On this tick lipocalin, the binder covers a short helix, the loops on either side of it and the edge of the neighbouring strands. The surface mixes hydrophobic side chains with acidic and basic ones, and an 81-residue helical minibinder lies across it, mainly using its second and fourth helices.

Target sequence: MLKEAYATLICAVLASICDATVTFETYNVSRFMNTTSPIWTYISTDPHVYYKCKVDTVEEITETYVYFNRTYEDTKSAQVTEQLEGTFEKGNSSVMRVGDRGLVREYVEDLLFSSSDYRCGVFAVKYPGTTEWYDLRFKGTNGTGRPQDTCLEYFGSKKGVRHFIYGAECKTPK

Starting binder: RLRELMRRARESKRPLTPDERYDALEKAAKYPDAISEDTLAALYILYLERGGDPDAFDDVETPEELVEALFEYFFERARAQ

The predicted pose of the binder on its target:
Amino acid sequence: MLKEAYATLICAVLASICDATVTFETYNVSRFMNTTSPIWTYISTDPHVYYKCKVDTVEEITETYVYFNRTYEDTKSAQVTEQLEGTFEKGNSSVMRVGDRGLVREYVEDLLFSSSDYRCGVFAVKYPGTTEWYDLRFKGTNGTGRPQDTCLEYFGSKKGVRHFIYGAECKTPK
Amino acid sequence: RLRELMRRARESKRPLTPDERYDALEKAAKYPDAISEDTLAALYILYLERGGDPDAFDDVETPEELVEALFEYFFERARAQ
């Protein structure tokens, strides 16, 4: 038999070969969230753009959920913190459903692309009844970090009015 | 005018430094509809450095359309990594 039969078997078992001509849509959002590093939003197409320094800090993560805090500064430089829970969707590794802890998950964050080391990625954020927006997020280290080029390349292909969220003035919340 | 920008970038064909590449990508990703000629030229030079066909965009009429086409090229290569 021909190479076709082995490729079919590998797709049935490992999936990676039969996806060779398709985008790798199944980035792993739990792997992205599995970090002690702050996760900054660098650029966003969020139409509600009157904030800056949006950062997620993970408190607890398991195979099924993540507890994280999302902090940002509003237009008056007042700090806002949301205590969030993401539930990892079984059978779709790129998707987590997000909401206030202990409440119904109101919206979806979908990891569309990640660098190979999972230190930056592009998320689609979708609330029910709205047009989704895109965040370029990255794991910062000392206030001067920036996402790898590959995430800028991916983000540049997405439509929407873009806003710079991160800058050198942004500080990890304590 | 766009063809002239691409022609001049092709003829000058000096390599971008890593900082120049990042700056062009960042500005183009942030401001595709208000991109400066210098940034667009740098982005096109990056395209050529990555093996892009210099004649692929003869039909492109606006700077924003060129930015979109260049990011589509970069997107495909980013996924190949």

All structures and outcomes here come from computation, and none is measured in the laboratory. Each design makes one or two swaps in the binder and is compared with the baseline, the best design up to that point.

## Design 1: position 22

Problem: Tyr22, on the binder's second helix, rests against target Arg146, Asp149 and Leu152 and hydrogen-bonds to the backbone of Pro147. What does Tyr22Phe do?

Solution: The design ranks far better and becomes the baseline. Phe22 gives up the hydrogen bond and Asp149 but packs against target Tyr42, Arg146, Pro147 and Leu152. Binder Lys30 also gains target Ile43, while binder Pro32 leaves Arg162. Without its hydroxyl, the ring probably settles more easily among nonpolar neighbours.

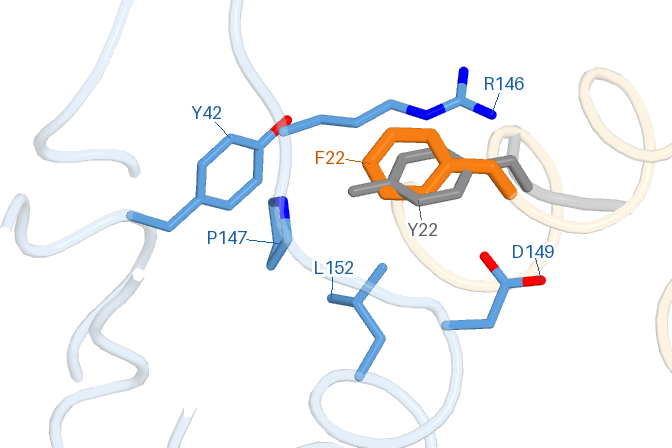
Tyr22Phe beside target Tyr42, Arg146, Pro147 and Leu152, with the old side chain gray, the new one orange and target residues blue. Dashes in these pictures mark polar contacts in a single prediction; some don't hold up in repeat predictions, and the text doesn't count them.

## Design 2: positions 22 and 46

Problem: Phe22 sits among those four target residues, and Leu46, on the third helix, grazes target Glu153. How do Phe22Met and Leu46Arg fare together?

Solution: They rank far worse. Met22 loses target Tyr42 and Pro147, and binder Lys30 loses Ile43. New salt bridges, from Arg46 to target Asp149 and Glu153 and from binder Glu26 to Arg146, do not rescue the design. The missing ring may be the cost, though neither swap is tested alone.

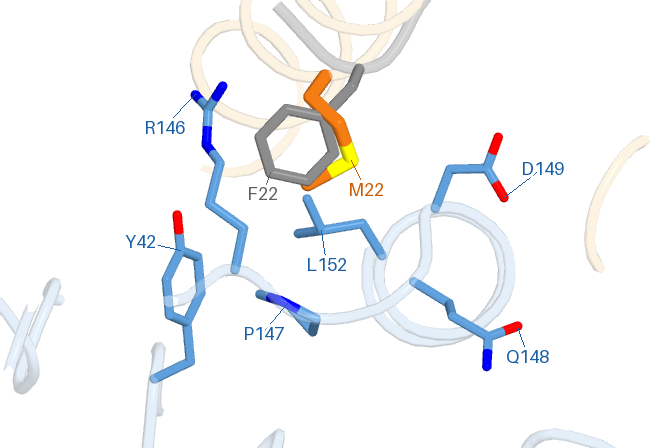
Phe22Met near target Tyr42, Arg146, Pro147 and Leu152.

## Design 3: positions 74 and 75

Problem: On the fourth helix, Phe74 lies against target Glu153, and Phe75 against Tyr154 and Ser157. What follows from Phe74Ala with Phe75Ile?

Solution: The pair ranks far worse, and the binder cannot be placed reliably on the target. Removing two adjacent rings plausibly leaves too little side chain to cover the target's helix.

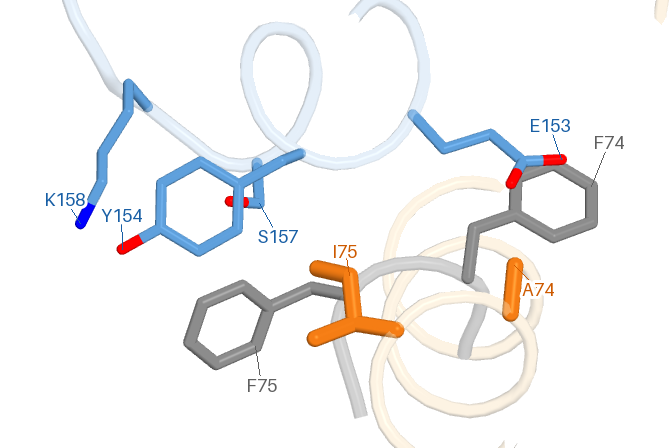
Phe75Ile and Phe74Ala beside target Glu153, Tyr154 and Ser157.

## Design 4: positions 26 and 30

Problem: On the second helix, Glu26 hydrogen-bonds to target Tyr42 and touches Phe164, while Lys30 lies along Ile43, Arg162, His163 and Phe164. Where do Glu26Met and Lys30Trp land?

Solution: This design ranks far worse. Met26 keeps only Phe164, and Trp30 only Arg162 and Phe164. Methionine cannot replace the carboxylate's hydrogen bond, and tryptophan may be too broad for its place.

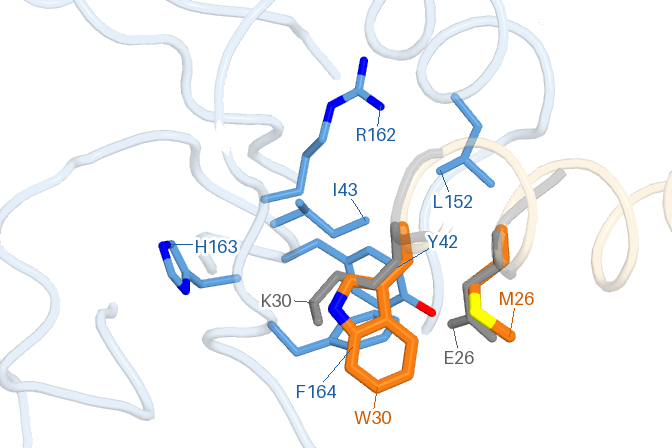
Lys30Trp and Glu26Met among target Tyr42, Ile43, Arg162, His163 and Phe164.

## Design 5: positions 22 and 79

Problem: Phe22 contacts target Tyr42, Arg146, Pro147 and Leu152, whereas Arg79, on the fourth helix, has no lasting partner. What about Phe22Met with Arg79Lys?

Solution: The result ranks far worse, with no dependable binding arrangement. Both designs containing Met22 fall sharply, which suggests that a flexible chain is a poor substitute for the flat ring.

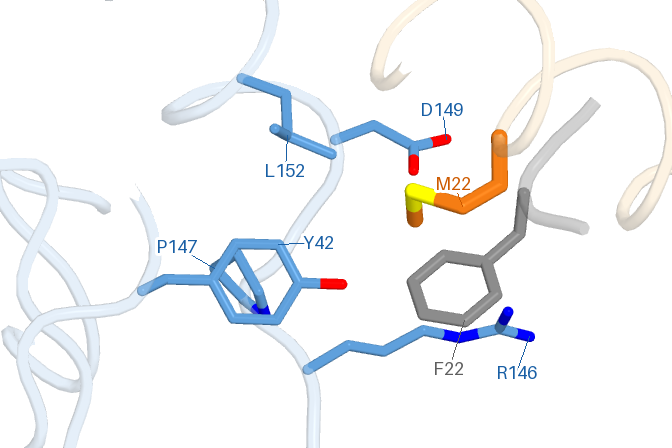
Phe22Met with target Tyr42, Arg146, Pro147, Asp149 and Leu152.

## Design 6: positions 29 and 50

Problem: The backbone of Ala29, on the second helix, hydrogen-bonds to target Arg162. Arg50, on the third, forms a salt bridge with Glu153. What happens with Ala29Glu and Arg50Asn?

Solution: Together they rank far worse, and the binder's position becomes uncertain. Asparagine cannot make the salt bridge, and Glu29 would bring a charge close to hydrophobic target residues. Either could be responsible.

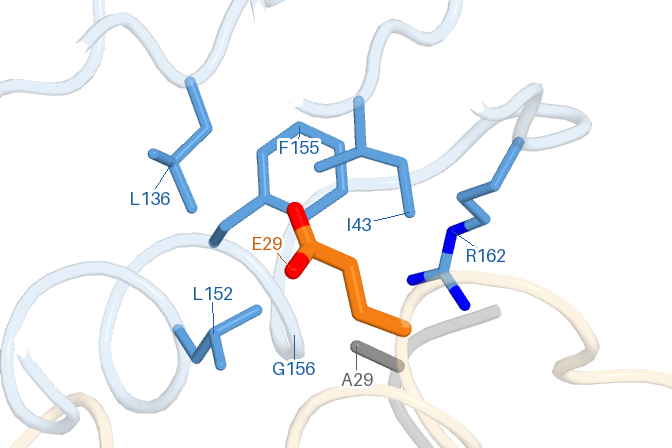
Ala29Glu, laid onto the earlier design's pose, near target Ile43, Leu152, Phe155 and Arg162.

## Design 7: positions 25 and 30

Problem: Leu25, on the second helix, meets target Asp149, Leu152 and Glu153, and Lys30 meets Ile43 and Arg162 through Phe164. How does Leu25Val with Lys30Glu compare?

Solution: It ranks far worse and yields no trustworthy model of the complex. Valine may be too short to reach the target's helix, and glutamate may sit poorly beside Ile43 and Phe164.

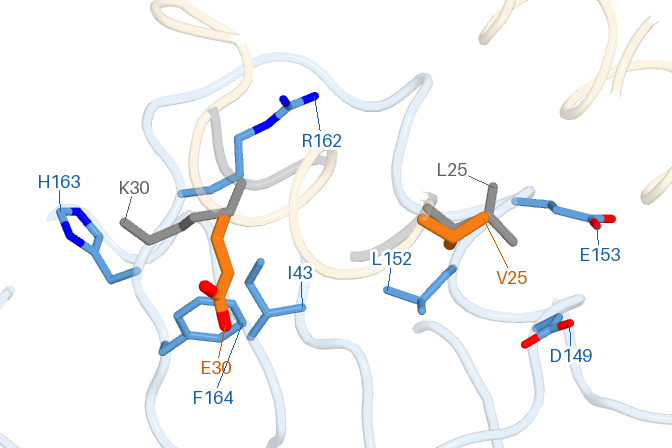
Leu25Val and Lys30Glu, laid onto the earlier design's pose, near target Ile43, Leu152, Glu153 and Phe164.

## Design 8: positions 30 and 79

Problem: Lys30 touches target Ile43, Arg162, His163 and Phe164, and Arg79 makes no consistent contact. What do Lys30Ile and Arg79Lys bring?

Solution: The design ranks far better, and both swaps enter the baseline. Ile30 keeps the same four partners, while Lys79 just brushes target Tyr154. A compact hydrocarbon probably suits Ile43 and Phe164 and avoids placing a positive charge beside Arg162, but the two swaps' contributions cannot be separated.

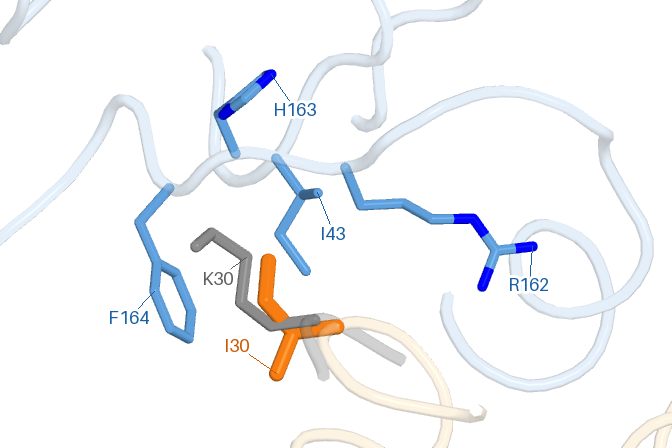
Lys30Ile against target Ile43, Arg162, His163 and Phe164.

## Design 9: positions 71 and 81

Problem: Phe71, on the fourth helix, covers target Glu153, Gly156 and Ser157, and the terminal Gln81 skims Thr150. What is the effect of Phe71Arg with Gln81Phe?

Solution: The combination ranks far worse, with no convincing placement on the target. Glycine leaves a flat patch that a ring can cover, and a charged, flexible arginine may do that badly. Phe81 could also contribute.

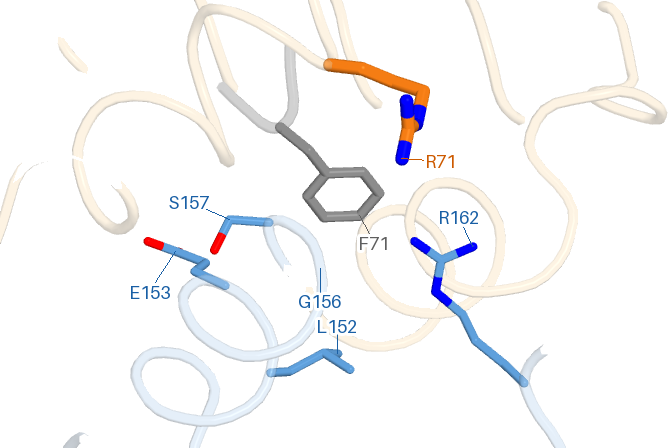
Phe71Arg near target Glu153, Gly156 and Ser157.

## Design 10: position 22

Problem: Phe22 still packs against target Tyr42, Arg146, Pro147 and Leu152. With Ile30 and Lys79 in place, what does Phe22Tyr do?

Solution: Restoring the hydroxyl ranks worse. Tyr22 hydrogen-bonds to target Tyr42 and touches Arg146 and Leu152, but loses Pro147. Tyrosine trails phenylalanine in both backgrounds, so close ring packing appears to be worth more here than a hydrogen bond.

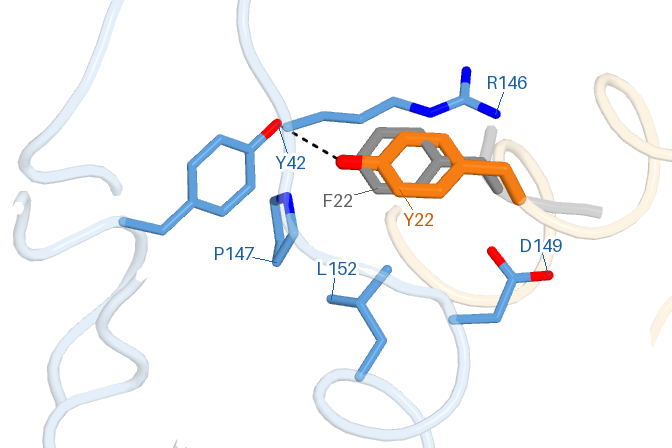
Phe22Tyr among target Tyr42, Arg146, Pro147 and Leu152.

## Design 11: positions 29 and 74

Problem: Ala29 engages only target Arg162, through its backbone, and Phe74 leans on Glu153. How do Ala29Ile and Phe74Leu rank?

Solution: They rank better and are carried into the baseline. Ile29 keeps the backbone hydrogen bond and packs against target Ile43, Leu152, Phe155, Gly156 and Arg162. Leu74 retains Glu153, while binder Glu26 stops packing on Tyr42 but keeps its hydrogen bond. Filling a hydrophobic hollow at position 29 is a plausible explanation, although neither swap is isolated.

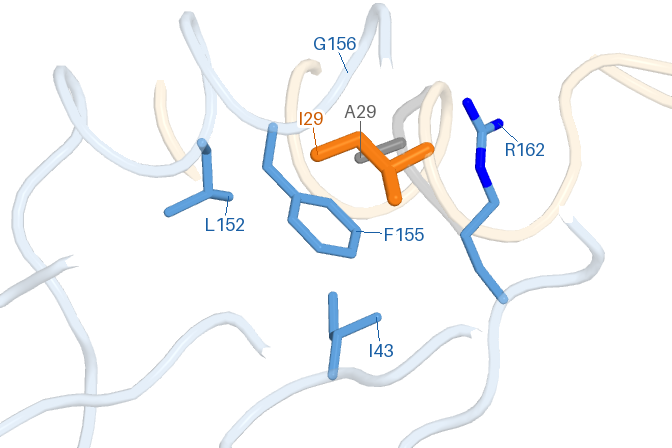
Ala29Ile surrounded by target Ile43, Leu152, Phe155, Gly156 and Arg162.

## Design 12: positions 72 and 80

Problem: On the fourth helix, Glu72 only just reaches target Ser157, and Ala80 has no regular contact. What comes of Glu72Ser with Ala80Met?

Solution: The ranking is about the same, and the baseline stands. Neither new residue holds a contact with the target, so both probably lie outside the working interface.

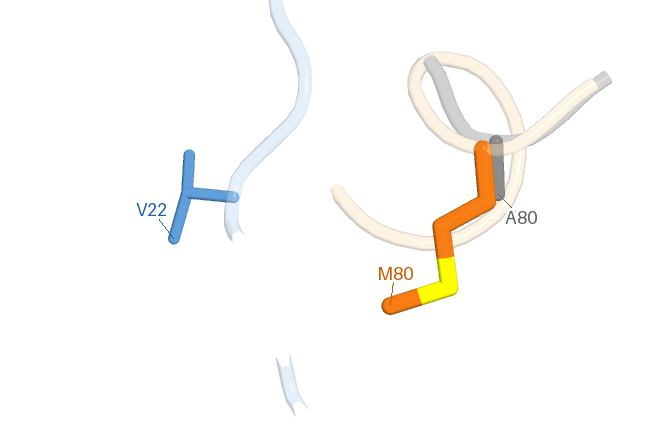
Ala80Met with target Val22.

## Design 13: positions 21 and 81

Problem: In the baseline, Arg21 on the second helix forms a salt bridge with target Asp149, and Gln81 grazes Thr150. What do Arg21Asn and Gln81Trp do?

Solution: This pair ranks far worse. Asn21 scarcely reaches Asp149, Trp81 only skims target Ser116 and Thr150, and binder Ile30 loses His163. The broken salt bridge may matter, but both designs with an aromatic residue at 81 fall sharply, so the terminus is also suspect.

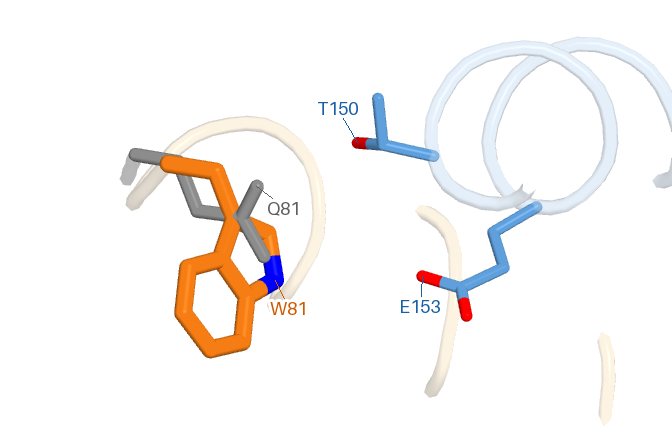
Gln81Trp near target Thr150 and Glu153.

## Design 14: positions 19 and 46

Problem: Asp19, on the second helix, makes a salt bridge to target Arg146, and Leu46 lightly touches Glu153. How does Asp19Gln with Leu46Gln fare?

Solution: It ranks worse. Gln19 offers Arg146 only a hydrogen bond, and Gln46 has no stable contact. Binder Phe71 gains Glu153, but Arg21 loses its salt bridge, and Ile30 and Ala78 lose target His163 and Tyr154, respectively. Weaker charge pairing is a likely part of the cost.

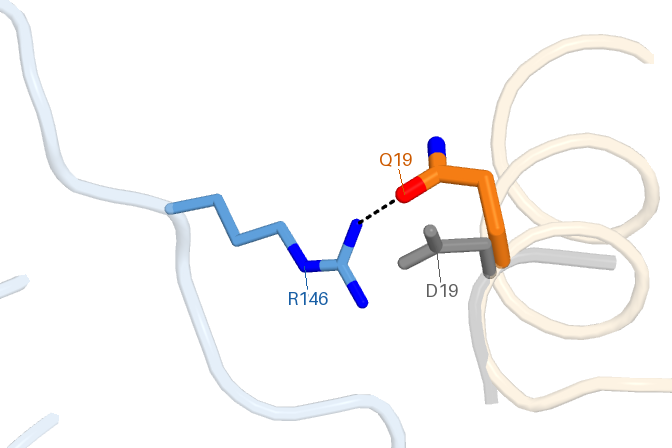
Asp19Gln beside target Arg146.

## Design 15: positions 78 and 80

Problem: Ala78, late in the fourth helix, touches target Phe113 and Tyr154, while Ala80 has no steady partner. What happens with Ala78Leu and Ala80Ser?

Solution: The design ranks about level with the baseline and is not kept. Leu78 adds target Phe24, Thr150 and Glu153, and Ser80 brushes Thr23 and Glu25. Binder Phe75 also reaches Phe24, and Lys79 trades Tyr154 for Thr23. The contacts do not explain why this broader interface brings no gain.

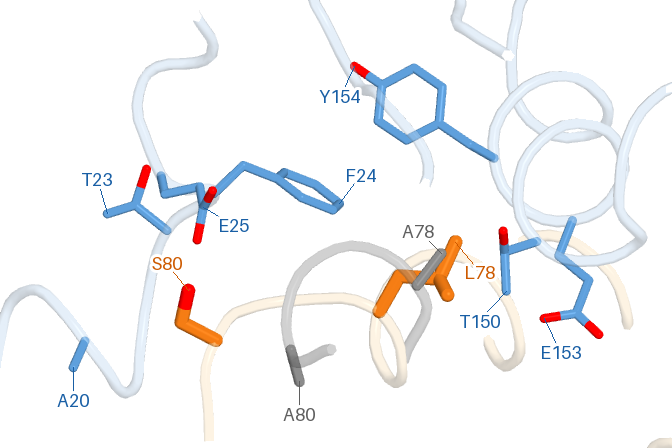
Ala78Leu and Ala80Ser near target Thr23, Phe24, Glu25, Thr150 and Tyr154.

## Design 16: position 29

Problem: Ile29 nestles among target Ile43, Leu152, Phe155, Gly156 and Arg162. What does Ile29Trp do?

Solution: On its own, this swap ranks far worse and leaves the binding arrangement unresolved. A hollow that accommodates alanine or isoleucine is probably too small for tryptophan's double ring.

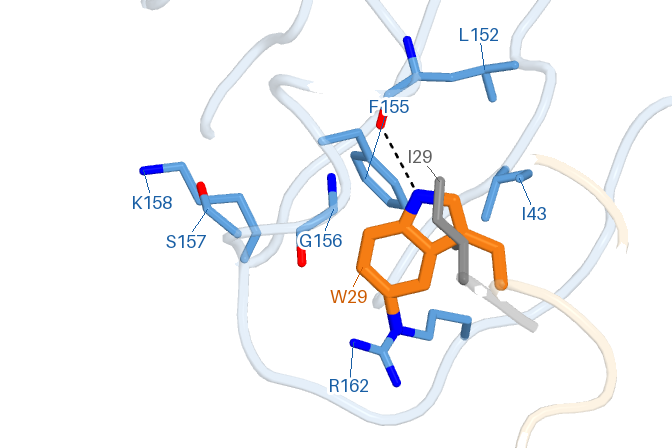
Ile29Trp with target Ile43, Leu152, Phe155, Gly156 and Arg162.

## Design 17: positions 28 and 30

Problem: Ala28, on the second helix, is in marginal contact with target Arg162, and Ile30 packs against Ile43, Arg162, His163 and Phe164. Where do Ala28Ser and Ile30Leu land?

Solution: The ranking is essentially unchanged, so the baseline stays. Ser28 has no persistent contact, and Leu30 keeps all four partners. Position 30 seems to accept either branched hydrocarbon of this size.

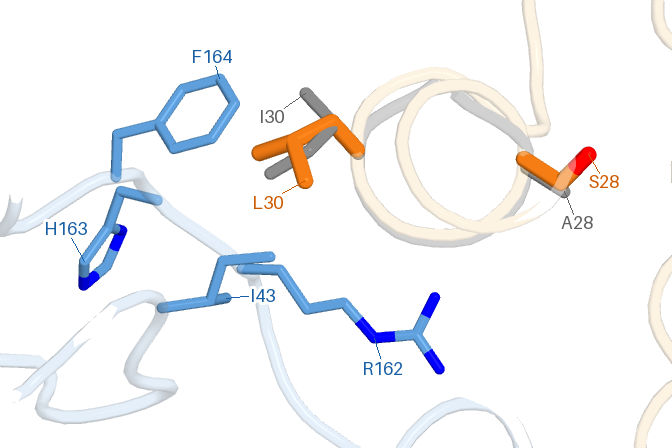
Ile30Leu and Ala28Ser near target Ile43, Arg162, His163 and Phe164.

## What the target asks of a binder

The best overall is design 11, which carries Tyr22Phe, Ala29Ile, Lys30Ile, Phe74Leu and Arg79Lys. It ranks far better than the starting binder, and its interface is predicted with confidence.

Final binder: RLRELMRRARESKRPLTPDERFDALEKAIIYPDAISEDTLAALYILYLERGGDPDAFDDVETPEELVEALFEYLFERAKAQ

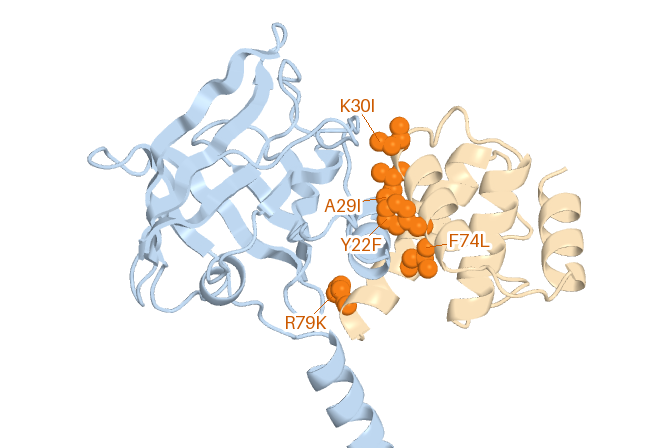
The final complex, with the target pale blue, the binder pale orange and side chains that differ from the start shown as orange spheres.

The predictions favor a closely fitted hydrophobic face on the binder's second helix. The clearest preference is phenylalanine at 22, against target Tyr42, Arg146, Pro147 and Leu152. Paired swaps also support isoleucine at 29, in the hollow by Ile43 and Phe155, and isoleucine or leucine at 30, beside Phe164. Binder Leu25, Phe71, Leu74 and Phe75 cover the target's helix.

Around that core, the favored designs keep binder Asp19, Arg21 and Arg50 paired with target Arg146, Asp149 and Glu153, and binder Glu26 hydrogen-bonded to Tyr42. The final model adds a bridge from binder Glu68 to target Lys159, which no swap tests. Binder positions 28, 72, 78 and 80 appear tolerant.

The predictions most directly argue against tyrosine at 22 and tryptophan at 29. Less certainly, since these swaps come in pairs, they disfavor methionine at 22, tryptophan at 30, charged residues at 29, 30 or 71, aromatics at 81, shrinking 74 and 75 together, and neutralizing the salt bridges.